A tryptophan follows a tyrosine, a threonine, a cysteine and a proline in one loop of the DUF427 domain-containing protein from Nonomuraea terrae. This loop, with neighboring loops and a nearby helix, formed the target site for an antibody Fv.

Target sequence: MKAVAGETVVAEAANEAVVMMEGNVYFPPDSVVAGVLRDSATPYTCPWKGRAQYHDVLVGETVLNDGAWSYPDVNKSAAARVGRDFSGYVAFDGRQVRIEV

Starting Fv: VH: DVQLQESGPSLVKPSQTLSLTCSVTGDTVKVYSWSWIRKFPGNRLEYMGYVAPKDLTFYNPSLKSRISITRDTSKNQYYLDLNSVTTEDTATYYCANGVLEYWGQGTLVTVSA VL: DIVLTQSPATLSVTPGNSVSLSCRASQSVYDDLHWYQQKSHESPRLLIKAASTRVSGIPSRFSGSGSGTDFTLSINSVETEDFGMYFCQQWDYHLATFGGGTKLEIK

Predicted starting complex, target first:
């Protein structure tokens, strides 16, 4: 799977390496291209997954504000429900970043 | 400090739409998530749903297509619309932040002919 | 669906005595269990989050314990302002699920 911002691949992982939940593809942190994410101050806590960290996606001179998010410390109940700890995995906003299979 | 205040009608007729406003101070409705909860006679609490960043919404399935939660970031308000009400929708309605730490004072809405 | 069962339904106590309120989940919720107080004519007030973490500003006489399916709210030396309803809550994904409540009343 690939996450593509415009013409730029920002993450790529094997299909079995990603986590699929709620219509989003969560990429392992080591599958994200170095330097494309910048932490955002946008606060949000998901009721079941835990505290979110929004990221801006940086592609050349373009900034996709809050174009990605991760959960740095996934709630124990969430990891149990999903069957794996997805802490640090990165999902992309489908309105700003396209997923190619 | 975040403060929330419900406003709207106290009496609604059956089959009408119940419309409530939550006014938020001390934070912006543009970020975080913002919830509606109701308490029926007899002290039963029911979570209705919330609106999240990017206008994502999550609704209690028991309310199906009757419920809409929207926001207006220019007024720093968010709204509950509940369509086709019956007397069983008589409850005290609360707005609250998404982690249910800050609650409004609640407003009693009676559905009666 | 996860069902939260609170017991007892009503608990009568003399101020100064200690009490324990029970919440049981129909399946494991790990530590995703939160406690609220609601006094007459007031909105709910979050007391304990994540089973045992007391919210800032909540008196130390309130404490939470448990994990999995069995949870307890303890009130050490009940004060007159503590009388009211107590609810447990957990997150079934994006939806809060509440228990039926325990009424704490003066004996």
């Amino acid at each position: 799977m690939k996450a593509v911002a415009g013409e730029t691949v920002v993450a790529e992982a094997a299909n079995e390496a990603v986590v699929m939940m709620e219509g989003n593809v969560y990429f392992p942190p080591d599958s994200v291209v170095a330097g494309v994410l910048r932490d955002s101050a946008t606060p949000y806590t998901c009721p079941w997954k835990g505290r979110a960290q929004y990221h801006d996606v940086l592609v050349g001179e373009t900034v996709l504000n809050d174009g990605a998010w991760s959960y740095p410390d996934v709630n124990k109940s969430a990891a149990a429900r999903v069957g794996r700890d997805f802490s640090g995995y990165v999902a992309f906003d489908g309105r700003q970043v396209r997923i190619e299979v | 400090d975040v403060q929330l205040q419900e406003s709207g009608p106290s009496l609604v007729k059956p089959s009408q739409t119940l419309s409530l406003t939550c006014s938020v101070t001390g934070d912006t409705v543009k970020v975080y998530s913002w919830s509606w909860i109701r308490k029926f006679p007899g002290n039963r609490l029911e979570y209705m749903g919330y609106v999240a960043p990017k206008d994502l919404t999550f609704y209690n399935p028991s309310l199906k297509s009757r419920i809409s939660i929207t926001r207006d970031t220019s007024k720093n308000q968010y709204y509950l619309d509940l369509n086709s009400v019956t007397t069983e929708d008589t409850a005290t309605y609360y707005c609250a932040n998404g982690v249910l730490e800050y609650w409004g004072q609640g407003t009693l809405v009676t559905v009666s002919a | 669906d996860i069902v939260l069962t609170q017991s007892p339904a009503t608990l009568s106590v003399t101020p100064g005595n200690s009490v324990s309120l029970s919440c049981r989940a129909s399946q494991s919720v790990y530590d995703d269990l939160h406690w609220y107080q609601q006094k007459s004519h007031e909105s709910p007030r979050l007391l304990i989050k994540a089973a045992s973490t007391r919210v800032s500003g909540i008196p130390s006489r309130f404490s939470g314990s448990g994990s999995g399916t069995d949870f307890t709210l303890s009130i050490n030396s009940v004060e007159t302002e503590d009388f009211g309803m107590y609810f447990c809550q957990q997150w079934d994904y994006h939806l809060a699920t509440f228990g039926g409540g325990t009424k704490l009343e003066i004996k």

All structures, gains, losses and ties described here were computed, not measured. Numbering runs sequentially along the heavy chain (HC) and light chain (LC). Each variant was built on and compared with the parent sequence, the best design up to that point.

The first variant carried HC A52H, replacing a CDR-H2 alanine that only grazed target Y44. The prediction was that this substitution would improve binding. The histidine lay against Y44, probably because its ring spanned a gap that a methyl group could not, and elsewhere LC D32 gained a salt bridge with target R81. This variant became the parent sequence.

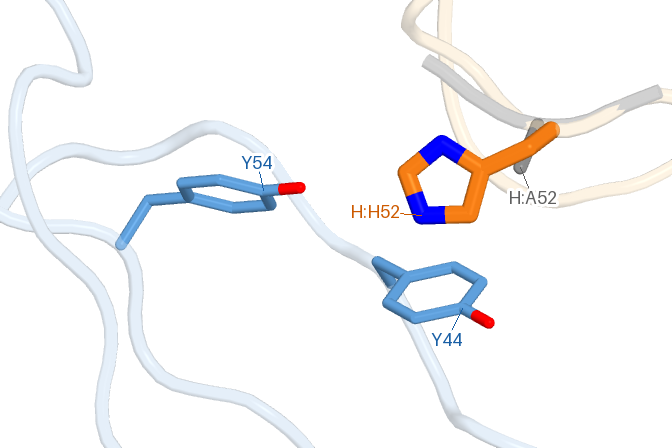
HC A52H near target Y44 and Y54, with the old side chain gray, the new one orange and target residues blue. Only one of the repeated predictions is pictured each time, with dashes for its possible hydrogen bonds; the discussion ignores those that don't recur across predictions.

LC D31N/D92L removed two aspartates, one in CDR-L1 brushing target K76 and S77, the other in CDR-L3 brushing target R81. Our calculations indicated that the pair strongly disfavored complex formation. No reliable binding pose emerged. Losing negative charge beside a lysine and an arginine may have been costly, but neither substitution was tested alone.

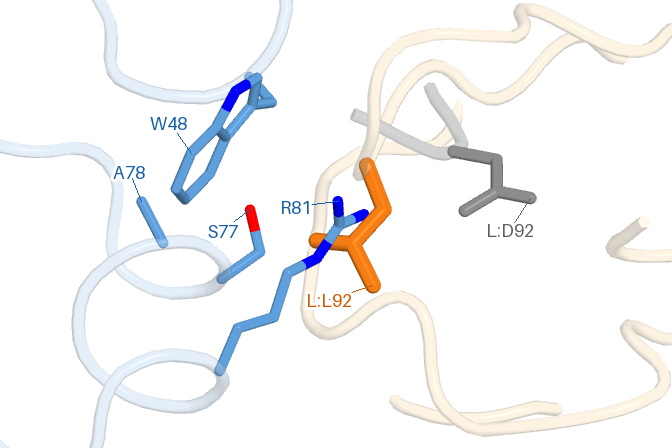
LC D92L, overlaid on the parent's pose, near target W48, S77 and R81.

HC Y32F/LC Y93V changed two tyrosines. The first, in CDR-H1, rested on target P43 and shared a backbone hydrogen bond with it; the second, in CDR-L3, lay against target W48 and R81. The variant was expected to bind far more weakly than the parent sequence. It could not be placed on the target with confidence, so valine's shorter reach was only a possible cause.

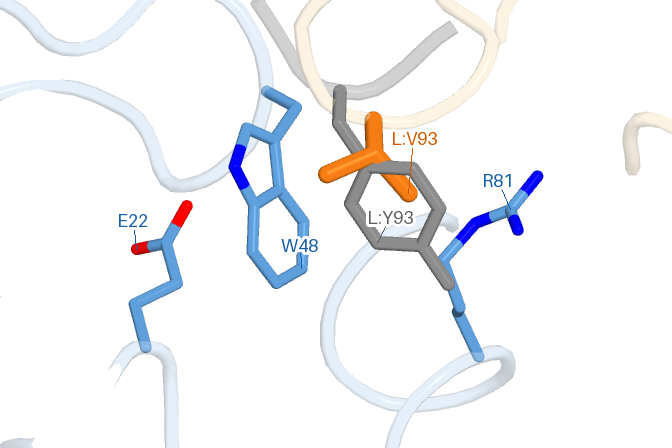
LC Y93V near target E22, W48 and R81.

HC Y32D/Y50N replaced the tyrosine on target P43 and a CDR-H2 tyrosine touching target P47. In comparison to the parent sequence, the binder showed a gain in predicted affinity. HC D32 sat against target Y44 and hydrogen-bonded to the backbone of target T45, while HC N50 made no lasting contact. A short carboxylate plausibly suited the loop's exposed backbone, although the credit belonged to the pair. Both substitutions were carried forward.

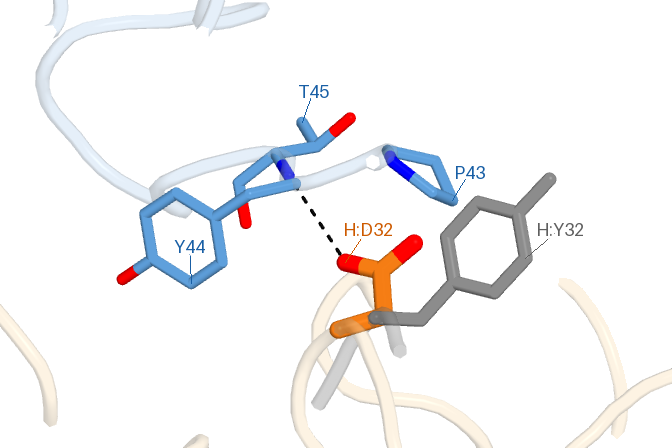
HC Y32D near target P43, Y44 and T45.

HC S33Y/LC Y93W enlarged a CDR-H1 serine that skimmed target Y44 and T45, along with the tyrosine on target W48 and R81. As modelled, the variant bound much less strongly than the parent sequence. HC Y33 reached target P47 and LC W93 kept both partners, so the contacts did not explain the loss.

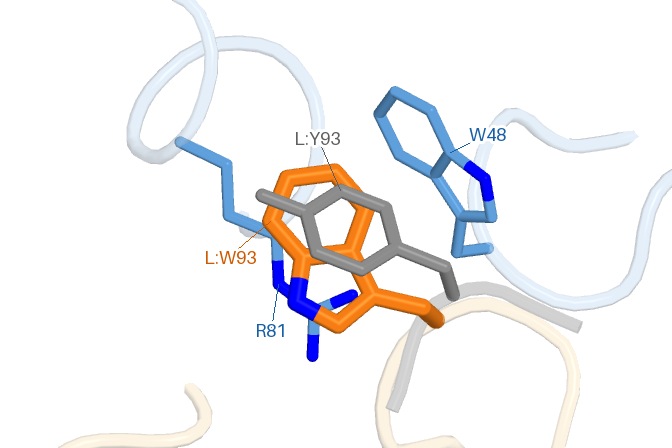
LC Y93W near target W48 and R81.

HC V99I lengthened a CDR-H3 valine resting on target T45. With this substitution, binding was predicted to be essentially untouched. Isoleucine met the same threonine, its extra carbon apparently adding little, and valine was kept.

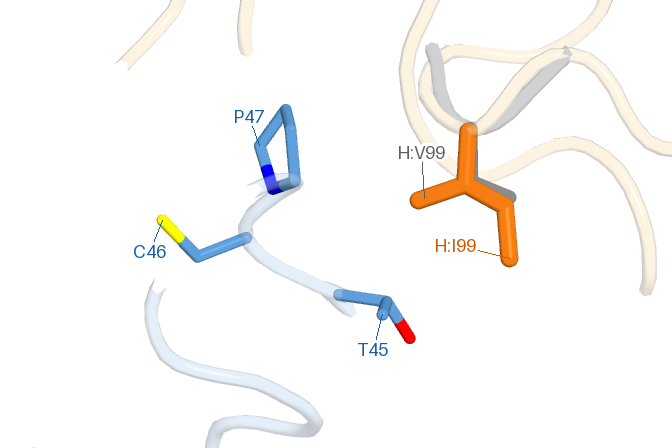
HC V99I near target T45, C46 and P47.

LC H94F replaced a CDR-L3 histidine that hydrogen-bonded to target E22 and leaned on target W48. Our calculations indicated that it was roughly neutral toward complex formation. Phenylalanine lost the hydrogen bond but nestled against target E22, C46, P47 and W48, suggesting an even trade of polar bonding for packing. The histidine stayed.

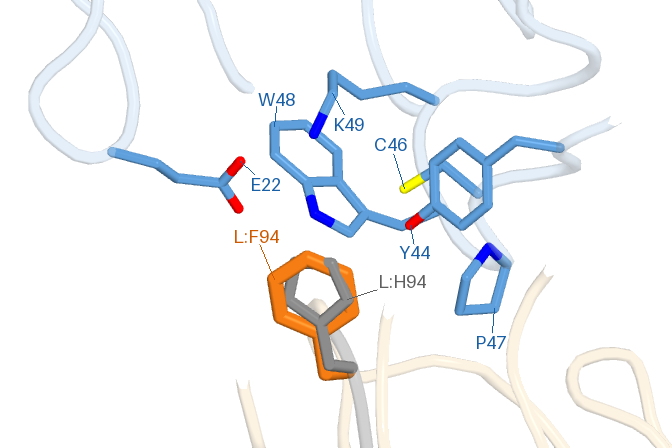
LC H94F near target E22, C46, P47 and W48.

HC D32F/LC D32L put hydrophobic residues in place of the aspartate on target Y44 and T45 and the CDR-L1 aspartate paired with target R81. Compared with the parent sequence, this variant was expected to bind much more weakly. Its pose was too uncertain to interpret, though neither new side chain could have supplied the polar bond of the old one.

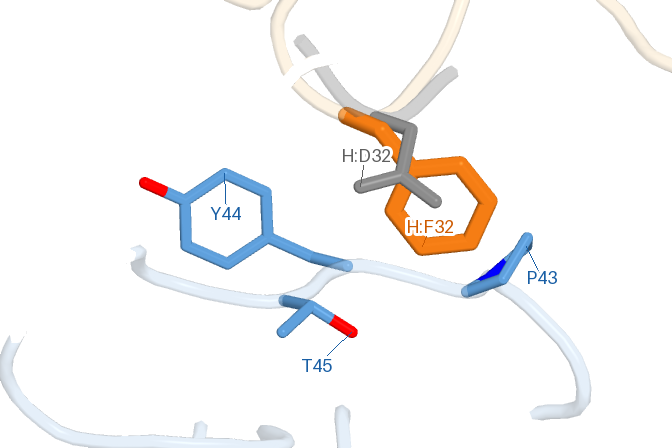
HC D32F, overlaid on the parent's pose, near target P43, Y44 and T45.

HC D32G, on its own, removed the side chain that met target Y44 and the T45 backbone. The binder showed a large loss of computed affinity. Glycine made only glancing contact with target P43 and Y44, and the hydrogen bond was gone. This suggested that the aspartate anchored CDR-H1, although added flexibility could also have contributed.

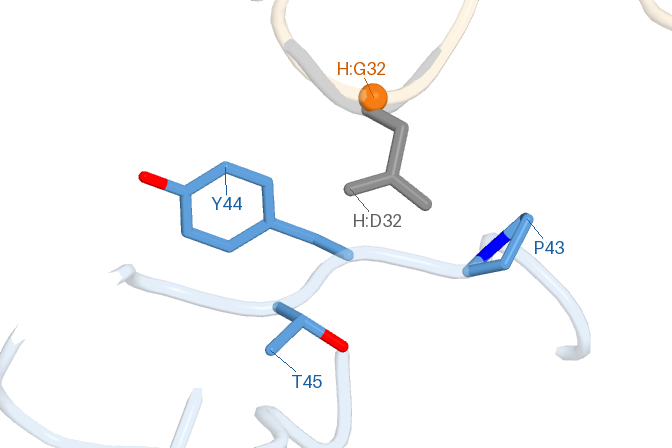
HC D32G near target P43, Y44 and T45.

HC P53N/G98L changed a CDR-H2 proline lying on target Y44 and a CDR-H3 glycine just within reach of target P47. The variant was predicted to bind less strongly than the parent sequence. HC N53 touched target Y44 and hydrogen-bonded to target Y54, and HC L98 met target Y44 and P47. However, HC D32 lost its hold on Y44 and T45, which perhaps outweighed these additions.

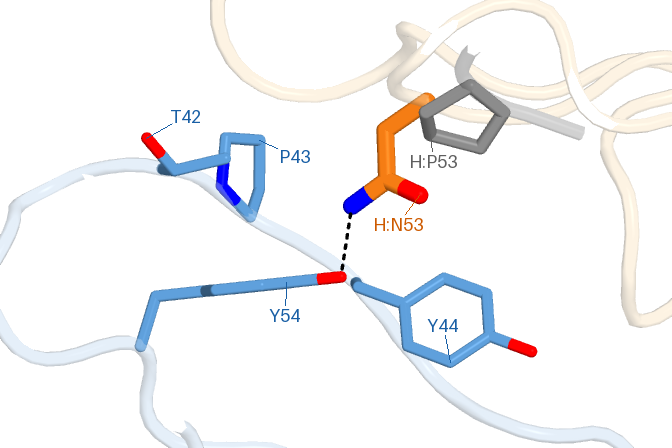
HC P53N near target P43, Y44 and Y54.

HC G98N/LC D31Y altered the same glycine beside target P47 and a CDR-L1 aspartate that by then hydrogen-bonded to the backbone of target S77. The models suggested that binding would be compromised. HC N98 bonded to the target T45 backbone while HC D32 lost its own bond there, and HC L56 met target Y44 in place of HC P53. LC Y31 scarcely reached S77. Either chain could have caused the decline.

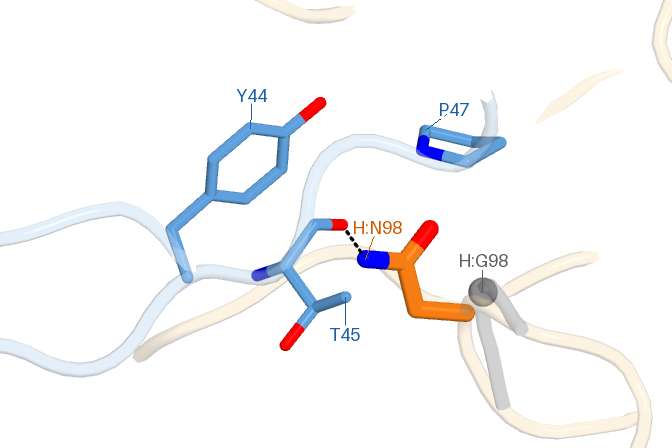
HC G98N near target Y44, T45 and P47.

HC D32A trimmed the aspartate on target Y44 and T45 to a methyl group. By our calculations, this greatly disfavored complex formation. Alanine hardly reached Y44, and HC H52 and P53 also came away from that ring. Since alanine is less flexible than glycine, the missing carboxylate was the likelier cause of both losses.

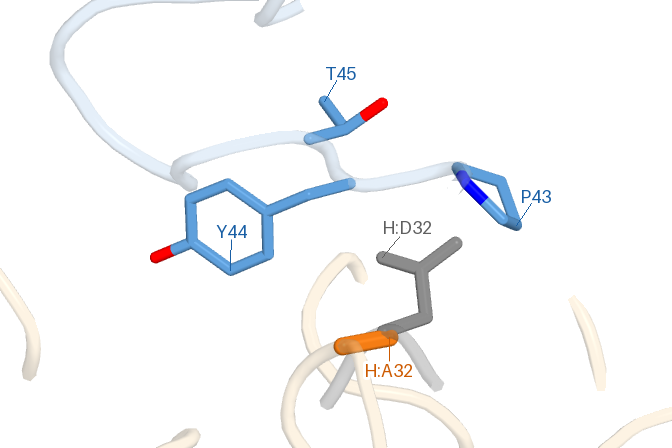
HC D32A near target P43, Y44 and T45.

LC D32M changed only the salt-bridge partner of target R81. The variant was expected to bind more weakly than the parent sequence. Methionine settled against target N75 instead, an uncharged contact that apparently did not repay the lost ion pair.

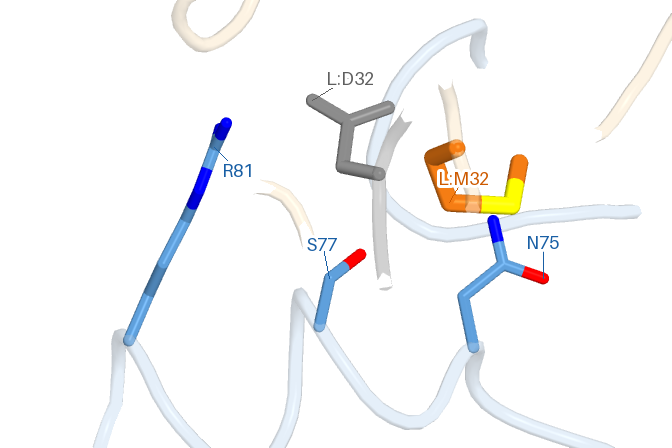
LC D32M near target N75, S77 and R81.

HC G98Y/V99Q replaced the glycine bordering target P47 and the valine on target T45. Relative to the parent sequence, the binder showed a steep drop in predicted affinity. HC Y98 spread over target T45, C46 and P47 and bonded to the loop's backbone, HC Q99 hydrogen-bonded to T45, and LC H94 reached P47. Yet HC D32 and P53 no longer lay against target Y44, so the added bulk may have displaced more valuable contacts.

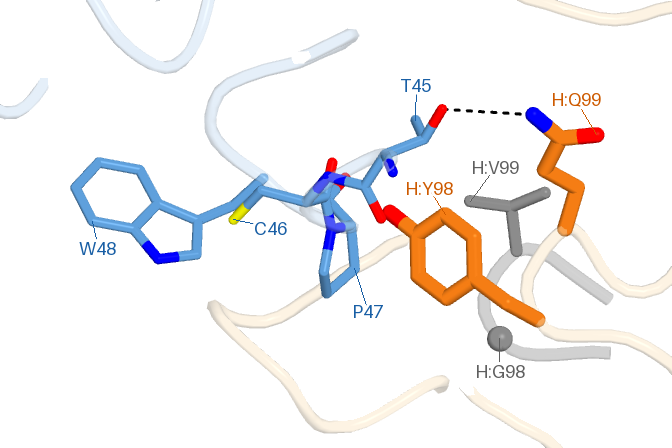
HC G98Y/V99Q near target T45, C46, P47 and W48.

HC G98A added just a methyl group to the glycine at the edge of target P47. In the model, the variant bound less strongly than the parent sequence. Alanine skimmed target T45 and P47, and LC D31 gained contact with target K76. These contacts offered no explanation; the position may have needed glycine's small size or backbone freedom.

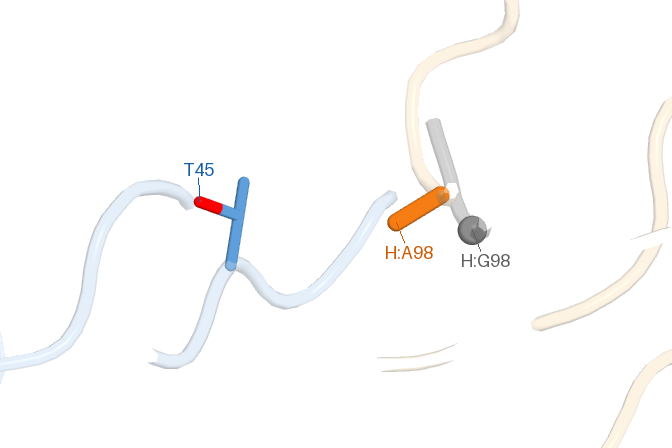
HC G98A near target T45.

The best design overall carried HC Y32D/Y50N/A52H. Its interface was modelled with confidence, and it was predicted to bind far better than the starting Fv.

Final Fv: VH: DVQLQESGPSLVKPSQTLSLTCSVTGDTVKVDSWSWIRKFPGNRLEYMGNVHPKDLTFYNPSLKSRISITRDTSKNQYYLDLNSVTTEDTATYYCANGVLEYWGQGTLVTVSA VL: DIVLTQSPATLSVTPGNSVSLSCRASQSVYDDLHWYQQKSHESPRLLIKAASTRVSGIPSRFSGSGSGTDFTLSINSVETEDFGMYFCQQWDYHLATFGGGTKLEIK

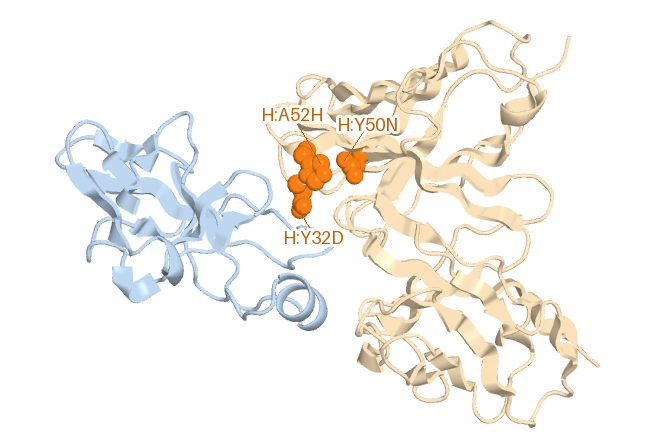
The final complex, with the target pale blue, the binder pale orange and side chains that differ from the start as orange spheres.

The predictions favored a binder that held target Y44 and T45 through an aspartate at HC 32, with histidine at HC 52 and proline at HC 53 against the tyrosine ring. They also favored an aspartate at LC 32 opposite target R81. Aromatic LC Y30, W91 and Y93 covered the target helix, P47 and W48, and HC K54 paired with target D93, though none of these was tested alone. Valine or isoleucine served at HC 99, and histidine or phenylalanine at LC 94. The changes to avoid were removing either position 32 aspartate and giving HC G98 a side chain, even one that made new contacts.